The target was a SiaC family regulatory phosphoprotein domain-containing protein from a Crocinitomicaceae bacterium, possibly just one domain of it.

Target sequence: MNEFSEPKIEKNETNGVISITGISMMEDAMDFYKPLKDWADDYLKSNNNLVIDFELNYFNSSSAKQFIQLISKLEEDEYEGKVIWKYPNDHIIMYDRGKELEAILDVPFEFVGT

Starting antibody Fv: VH: QVQLQESGPGLVKPSETLSLTCTVSGFSLSDYDLHWVRQAPGKGLEWLGVIFYDGEKKYNTPFTSRLTISVDTSKNQFSLKLSSVTAADTAVYYCARSDLFGLLHWGQGTLVTVSS VL: EIVLTQSPDFQSVTPKEKVTITCRASQSVYKLLHWYQQKPDQSPKLLIKHAKTLESGIPSRFSGSGSGTDFTLTINSLEAEDAATYYCQQSFYDPVTFGQGTKLEIK

Co-folded model of the target and the binder:
Amino acid sequence: MNEFSEPKIEKNETNGVISITGISMMEDAMDFYKPLKDWADDYLKSNNNLVIDFELNYFNSSSAKQFIQLISKLEEDEYEGKVIWKYPNDHIIMYDRGKELEAILDVPFEFVGT
Amino acid sequence: QVQLQESGPGLVKPSETLSLTCTVSGFSLSDYDLHWVRQAPGKGLEWLGVIFYDGEKKYNTPFTSRLTISVDTSKNQFSLKLSSVTAADTAVYYCARSDLFGLLHWGQGTLVTVSS
Amino acid sequence: EIVLTQSPDFQSVTPKEKVTITCRASQSVYKLLHWYQQKPDQSPKLLIKHAKTLESGIPSRFSGSGSGTDFTLTINSLEAEDAATYYCQQSFYDPVTFGQGTKLEIK
């Protein structure tokens, strides 16, 4: 019943920021996110401060797996990366989803209501 | 308390369709991914498929032509249909739920025997 | 698909011994590797989640270690009730996959 939707992905190599905005709901999330994961791997070869900025209204389970894989790349003691988790103030479920990720992933999260 | 309970016929004839229902309590079906896993006698665990909380489905490759997983949120149930069964489909069938991190909480299991 | 290979397949053990079971993943699964215990005629029971975290209600003689591709389940002082089959499961990649199992029997 759910419609297919791809989020907007922006990569800022100068500042070390990945921005993922919108709705993430597709059948082959691994295929969609692979270029982003490859980009992050390349960026982290020479850098230790990558910010991943999420502003999502919804995401499915297959997208969540990709986010875990992406965020886990920031998990090193010497890395200064973080996750910015922007959630709609009227969608407490998105806040709760971000807190679930924070609880397991050893990467700093910053929560921002929008 | 979280519970998952499988139900269905214990005996199915070859070439027929195996049909099982998992009835849940203690959680909302729309918040978790829902799996079917089976275990043939004396064998290991074999993952069959999942219906994700957004309704997307994935099936293990050998079962894509025979397996259907569905959910009925109004009844707190999800189900499995496996068509064209043979004796090789004799197994204990488990339903399970998983969180975002793929941790499984298992039902109690039900034995299905495929025999004439 | 991620292949999990457990070792050993079978081990006959004496109570009070330290028992070690390994699980090797075909590629890194981060820390999303879990251990289950299954006794005859029962469903699998979660022992260790996220490689190292002991599930509530599980005796402290059980412990887990590892990350990436190599993981270990340890039973520090085996009790007779620990005779069971043990499975590892990864959830870092879809689909979830299981090791082939390790059966422990009491001598």

The site comprised two helical stretches of the target, roughly Ser61 to Ser72 and Ile93 to Ile104, and neighbouring loops. It mixed hydrophobic side chains such as Ile68 with charged ones such as Lys65 and Glu100. Binder residues are marked HC (heavy chain) or LC (light chain) and numbered sequentially along each chain, not by an antibody scheme. All structures and changes in binding were predictions, not measurements. Each variant was built on the template, meaning the best design so far.

## Variant 1

HC Glu56 to Tyr, LC His50 to Ile and LC Asp94 to His came first, and the modelled interface deteriorated sharply. The original residues had touched target Glu27, Ile104 and Lys65, respectively, the last through a salt bridge. Losing that charge pair may have hurt, but the variant could not be placed reliably on the target, leaving no new contacts to inspect.

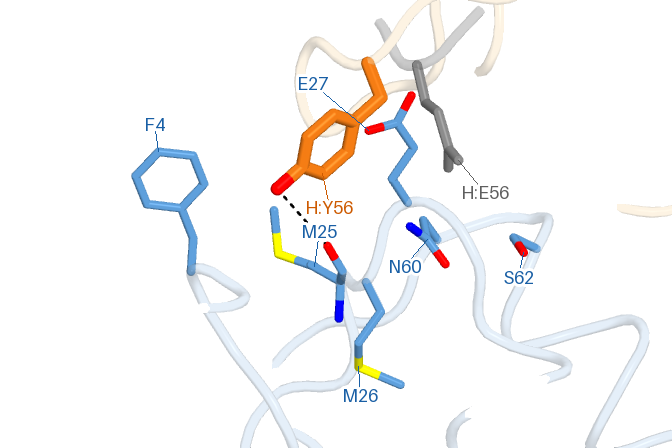
HC Glu56 to Tyr near target Met26, Glu27 and Asn60, with the old side chain gray, the new one orange and target residues blue. Only one of the repeated predictions is pictured each time, with dashes for its possible hydrogen bonds; a bond that most other predictions lack is treated as absent in the text.

## Variant 2

With LC Leu32 to Val, in CDR-L1, the modelled interface improved, and this variant became the template. Both side chains only grazed target Ile68 and Ile104. Elsewhere, HC Leu100 reached target Asn60 and HC Phe101 reached target Phe59, while LC Tyr30 lost its hydrogen bond to target Glu75. The shorter valine may have let the antibody settle differently, since its own contacts did not explain the gain.

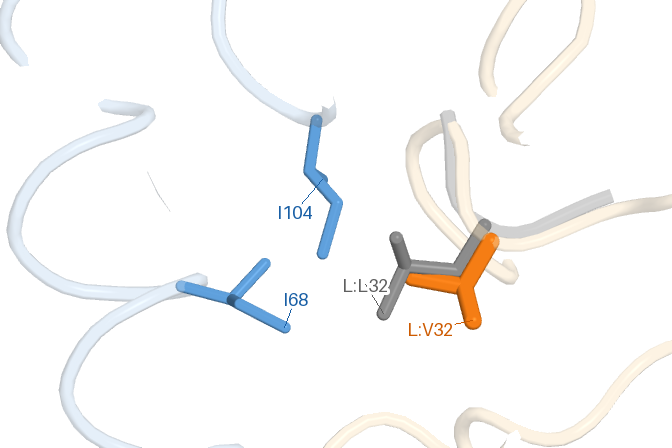
LC Leu32 to Val beside target Ile68 and Ile104, with the old binder laid onto the new pose.

## Variant 3

Combining HC Asp99 to Arg, HC Phe101 to Trp and LC Thr53 to Tyr made the modelled interface deteriorate greatly. In CDR-H3, HC Arg99 exchanged an unfavorable proximity to target Glu100 for a salt bridge with target Asp96, and LC Tyr53 leaned on target Ala103. However, HC Trp101 lacked the phenylalanine's contacts with target Phe59, Ala64 and Arg97. The larger ring perhaps fitted poorly between the helices, though it was never tested alone.

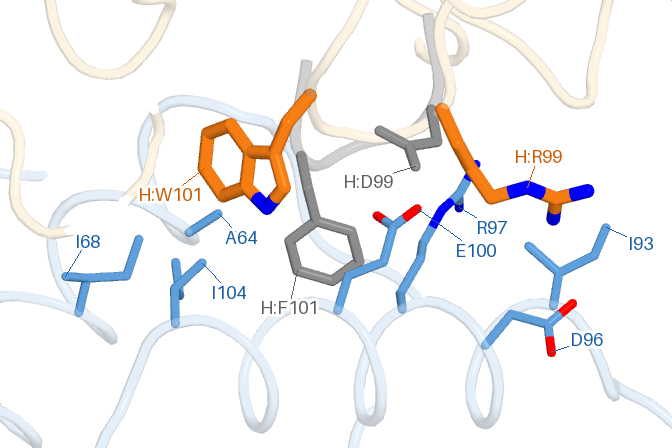
HC Phe101 to Trp and HC Asp99 to Arg near target Ile68, Asp96, Glu100 and Ile104, with the old binder laid onto the new pose.

## Variant 4

HC Tyr53 to Phe, in CDR-H2, left the modelled interface about the same. Removing the hydroxyl cost a hydrogen bond to the backbone of target Phe59, but the ring stayed against target Asn60 and added target Tyr58. That bond appeared replaceable.

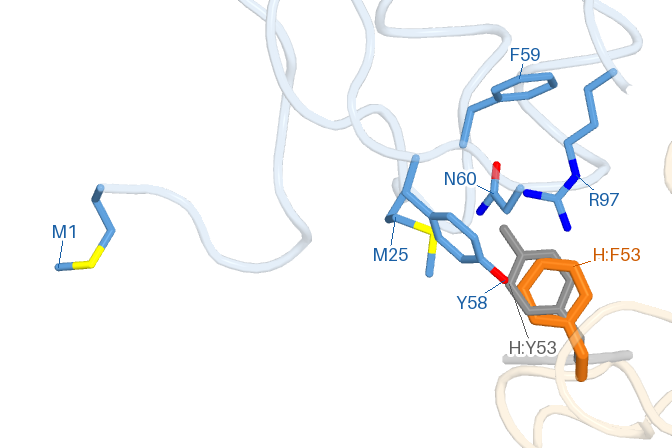
HC Tyr53 to Phe beside target Tyr58, Phe59 and Asn60.

## Variant 5

After HC Leu29 to Val, HC Asp54 to Glu and HC Glu56 to Ile, the modelled interface was essentially unchanged. HC position 29 stayed out of contact. The longer HC Glu54 hydrogen-bonded to target Asn60, and HC Ile56 met target Phe4 and Glu27. These gains were perhaps minor, or offset by the loss of the hydrogen bond from HC Asp33 to target Ser61.

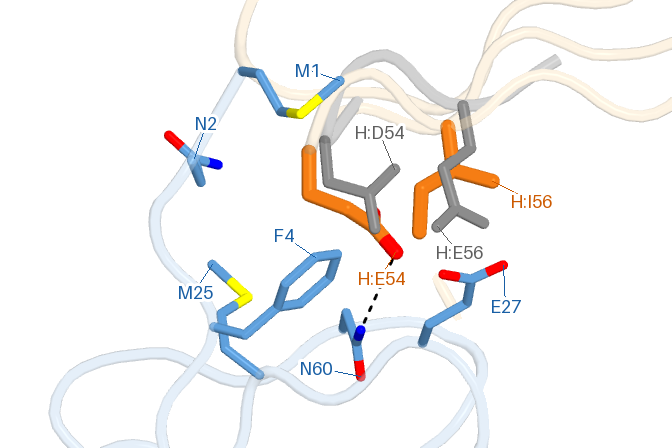
HC Asp54 to Glu and HC Glu56 to Ile near target Phe4, Glu27 and Asn60.

## Variant 6

The single replacement LC Ser91 to Phe, in CDR-L3, caused a large deterioration of the modelled interface. Like serine, the ring merely brushed target Lys65. Yet the heavy chain's contacts shifted: HC Asp33, Leu100 and Phe101 let go of target Ser61, Asn60 and Phe59, respectively. Extra bulk here plausibly disturbed the neighbouring loops.

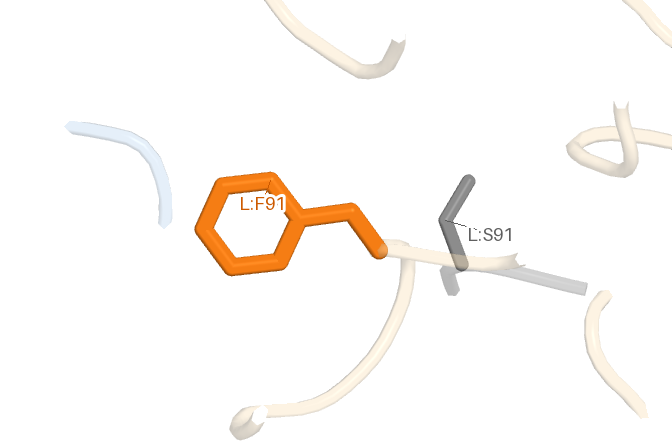
LC Ser91 to Phe, with no target residue close enough to be drawn.

## Variant 7

HC Tyr53 to Met made little difference to the modelled interface. Methionine, like phenylalanine, gave up the hydrogen bond to target Phe59 and lay against target Tyr58 and Asn60. A flexible hydrophobic chain apparently served about as well as a ring.

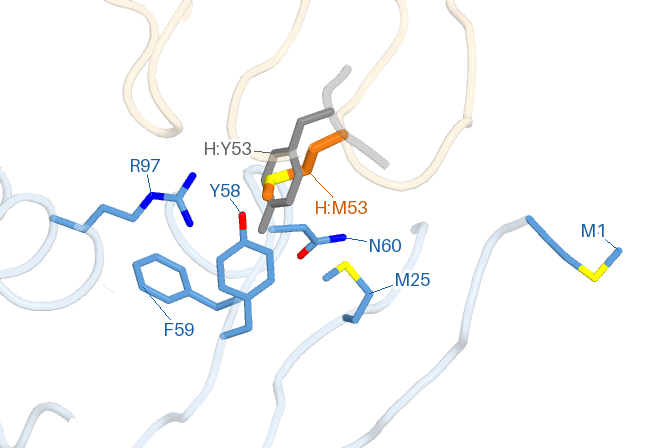
HC Tyr53 to Met beside target Tyr58, Phe59 and Asn60.

## Variant 8

With HC Asp31 to Ala, LC Tyr30 to Gly and LC Phe92 to Met, the modelled interface deteriorated severely. HC Ala31 kept the hydrogen bond to target Arg97, which came from the binder's backbone. LC Gly30 lost the tyrosine's coverage of target Ile68, Gln69 and Ser72, while LC Met92 retained target Ile68 and Gln69 but not Lys65. Stripping broad aromatic surfaces from this helix was the likely cost, although the replacements were not separated.

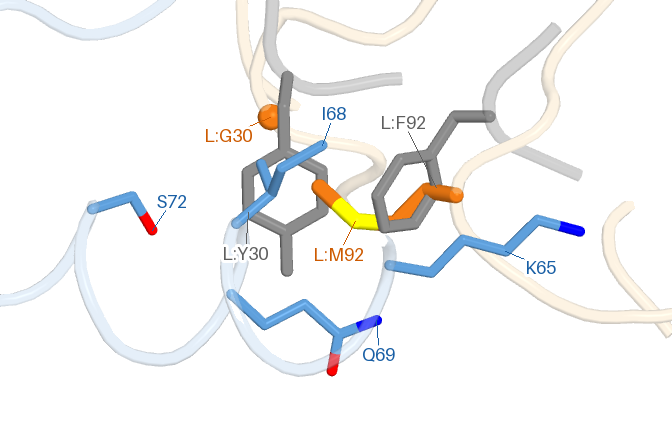
LC Phe92 to Met and LC Tyr30 to Gly near target Lys65, Ile68, Gln69 and Ser72.

## Variant 9

This variant carried HC Tyr53 to Phe, HC Glu56 to Ser and HC Leu100 to Phe, and its modelled interface deteriorated. HC Phe100 kept the leucine's partners and added target Ser61 and Ala64, but its neighbour HC Phe101 lost target Phe59 and Arg97. HC Phe53 only skimmed the target, and HC Ser56 made no lasting contact. Since HC Phe53 alone had been tolerated, crowding in CDR-H3 was a reasonable suspect.

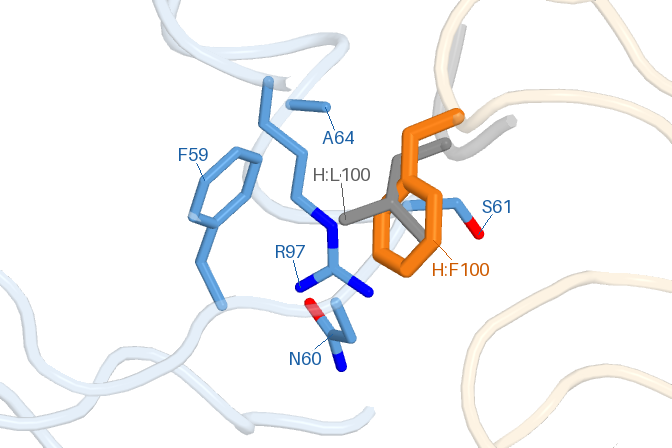
HC Leu100 to Phe among target Phe59, Asn60, Ser61, Ala64 and Arg97.

## Variant 10

LC Ser91 to Lys made the modelled interface deteriorate steeply. The lysine just reached target Ser61 instead of Lys65, and the heavy chain lost the same contacts as with LC Phe91. That two chemically different, larger residues behaved alike suggested a limit on size.

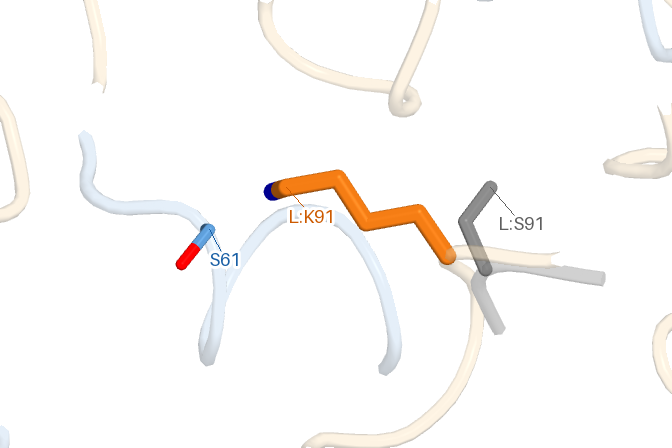
LC Ser91 to Lys near target Ser61.

## Variant 11

Under HC Ser30 to Gly, HC Asp31 to Phe and HC Tyr53 to Phe, the modelled interface held roughly steady. The backbone of HC Gly30 hydrogen-bonded to target Tyr58, HC Phe31 added target Tyr58 and Ile93, and HC Phe53 covered target Met25, Tyr58 and Asn60. Meanwhile HC Phe101 lost target Phe59 and Arg97, so gains at the edge may have been cancelled at the centre.

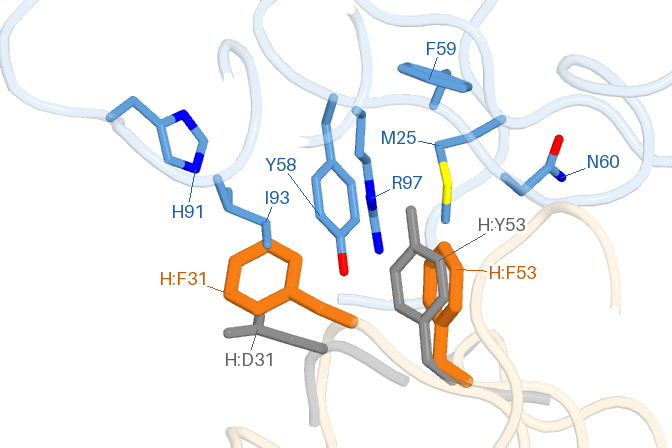
HC Tyr53 to Phe and HC Asp31 to Phe near target Met25, Tyr58, Ile93 and Arg97.

## Variant 12

HC Glu56 to Lys, LC Lys31 to Asn and LC Asp94 to Ser together brought a deterioration in the modelled interface. LC Asn31 hydrogen-bonded to the backbone of target Ile104 but forfeited salt bridges with target Glu75 and Asp106. LC Ser94 lost the bridge to target Lys65, and HC Lys56 scarcely reached target Glu27. Removing complementary light-chain charges probably outweighed the new bond.

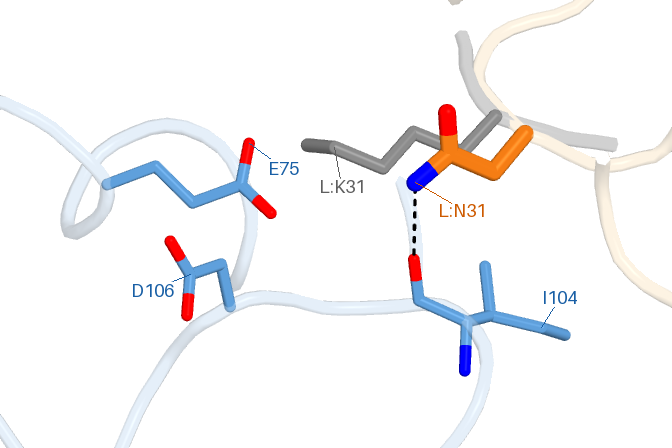
LC Lys31 to Asn near target Glu75, Ile104 and Asp106.

## Variant 13

The replacements HC Phe52 to Ser, HC Asp54 to Asn and LC Lys52 to Arg left the modelled interface much as it was. The two CDR-H2 positions went from marginal contact, with target Ser61 and Asn60 among others, to none that persisted, so there was probably little to lose. LC Arg52 conserved both the positive charge and the salt bridge to target Asp106.

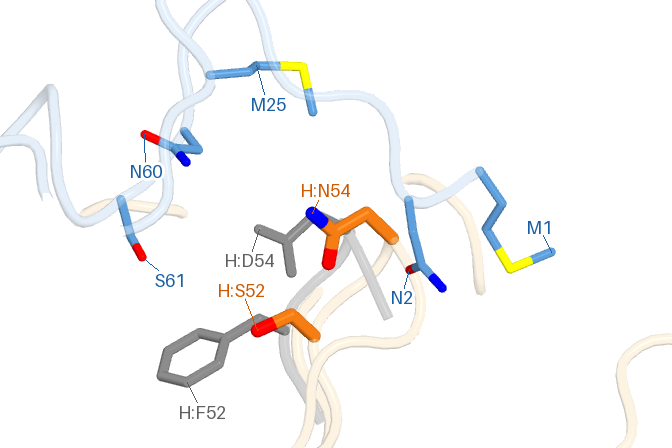
HC Asp54 to Asn and HC Phe52 to Ser near target Met25, Asn60 and Ser61.

## Variant 14

On its own, HC Phe52 to Glu produced no clear change in the modelled interface. Glutamate touched target Ser61 as lightly as the ring had, and HC Lys58 came near the like charge of target Lys65. The position evidently did not need an aromatic residue.

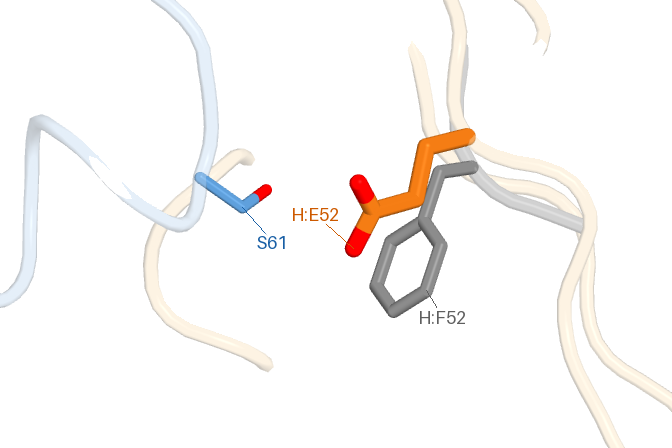
HC Phe52 to Glu beside target Ser61.

## Variant 15

When HC Ser30 to Asp, HC Phe52 to Lys and LC Tyr30 to Trp were combined, the modelled interface deteriorated sharply. HC Asp30 stayed off the target. HC Lys52 hydrogen-bonded to target Ser61 but put a positive charge near target Lys65, and LC Trp30 kept target Gln69 while losing Ile68 and Ser72. Repulsion, poorer ring fit or both could have been responsible.

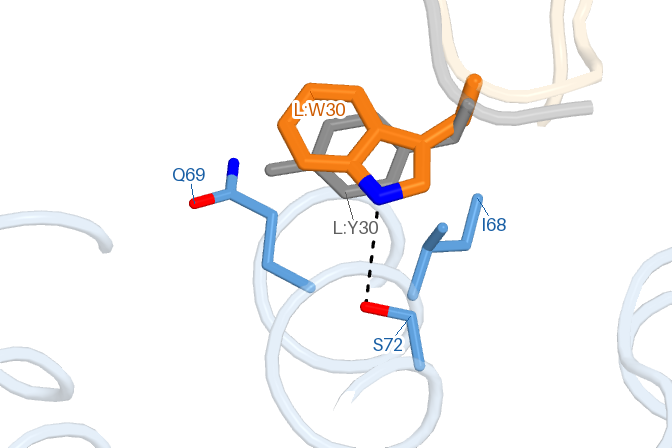
LC Tyr30 to Trp beside target Ile68, Gln69 and Ser72.

## Variant 16

HC Phe52 to Glu, HC Tyr53 to Phe and LC Lys31 to Arg improved the modelled interface, and all three joined LC Val32 in the template. HC Glu52 still only grazed target Ser61, and HC Phe53 rested against target Met25 and Asn60. LC Arg31 kept the salt bridge to target Glu75 and added a hydrogen bond to the backbone of target Ile104, though the bridges to target Asp106 lapsed. Arginine's broad, charged tip can serve an acid and a backbone carbonyl at once. Each heavy-chain replacement had been neutral alone, pointing to the arginine or to the combination.

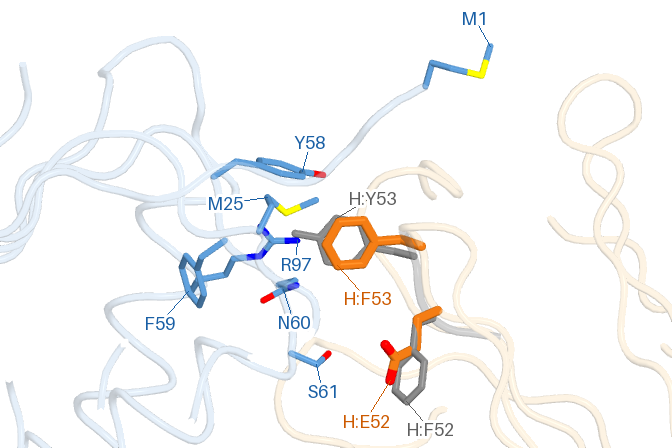
HC Tyr53 to Phe and HC Phe52 to Glu near target Met25, Asn60 and Ser61.

## Variant 17

With HC Glu56 to Lys, HC Asp99 to Leu and LC Val96 to Asn, the modelled interface improved, and these replacements were kept. HC Asp99 had sat near the like charge of target Glu100, whereas leucine nestled against target Ile93, Asp96, Arg97 and Glu100. It plausibly relieved repulsion while covering the nonpolar stems of those charged side chains. HC Lys56 gained a hydrogen bond to the backbone of target Met26, and LC position 96 remained out of contact. HC Glu52 also took over from HC Asp33 in bonding to target Ser61. No replacement could be credited individually.

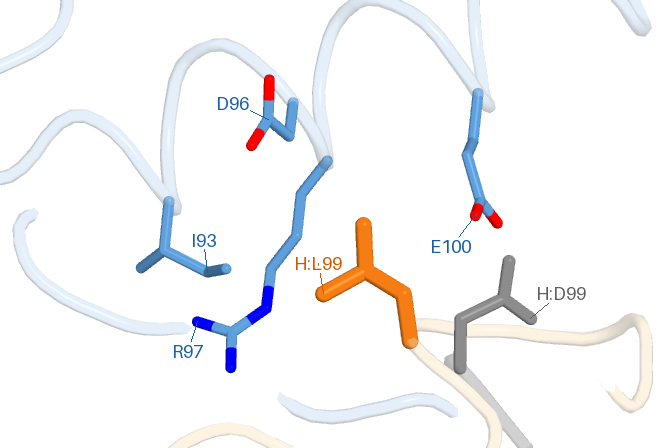
HC Asp99 to Leu against target Ile93, Asp96, Arg97 and Glu100.

## The final design

Variant 17 was the best overall, with a confidently modelled interface that had improved greatly over the start. It carried HC Glu52, Phe53, Lys56 and Leu99, with LC Arg31, Val32 and Asn96.

Final sequence: VH: QVQLQESGPGLVKPSETLSLTCTVSGFSLSDYDLHWVRQAPGKGLEWLGVIEFDGKKKYNTPFTSRLTISVDTSKNQFSLKLSSVTAADTAVYYCARSLLFGLLHWGQGTLVTVSS VL: EIVLTQSPDFQSVTPKEKVTITCRASQSVYRVLHWYQQKPDQSPKLLIKHAKTLESGIPSRFSGSGSGTDFTLTINSLEAEDAATYYCQQSFYDPNTFGQGTKLEIK

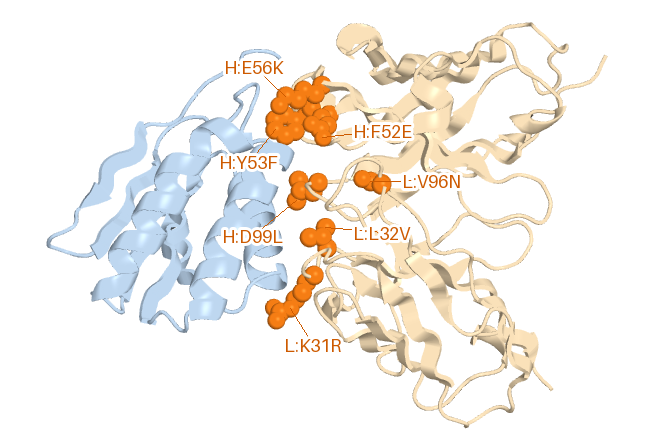
The whole final complex, with the target pale blue, the binder pale orange and side chains that differ from the start as orange spheres.

## What the predictions favored

The predictions favored a hydrophobic CDR-H3 across the target's two helices: HC Leu99 by target Ile93 and Glu100, HC Leu100 by target Ala64 and Leu101, and HC Phe101 by target Ile68 and Ile104. Alongside it, aromatic LC Tyr30 and LC Phe92 covered target Ile68 and Gln69, while LC His50 and compact LC Val32 met target Ile104.

Around this core they favored complementary charges, positive at LC position 31 for target Glu75 or Asp106 (the latter in the final model) and negative at LC position 94 for target Lys65. CDR-H2 was more permissive, accepting Tyr, Phe or Met at HC position 53.

The clearest thing to avoid was a large residue in place of LC Ser91. Combined replacements also argued, less decisively, against bigger side chains at HC positions 100 and 101, glycine or tryptophan at LC position 30, lysine at HC position 52, and neutralizing LC positions 31 and 94. Added contacts alone did not ensure better predicted binding, and were best weighed against what the rest of the interface lost.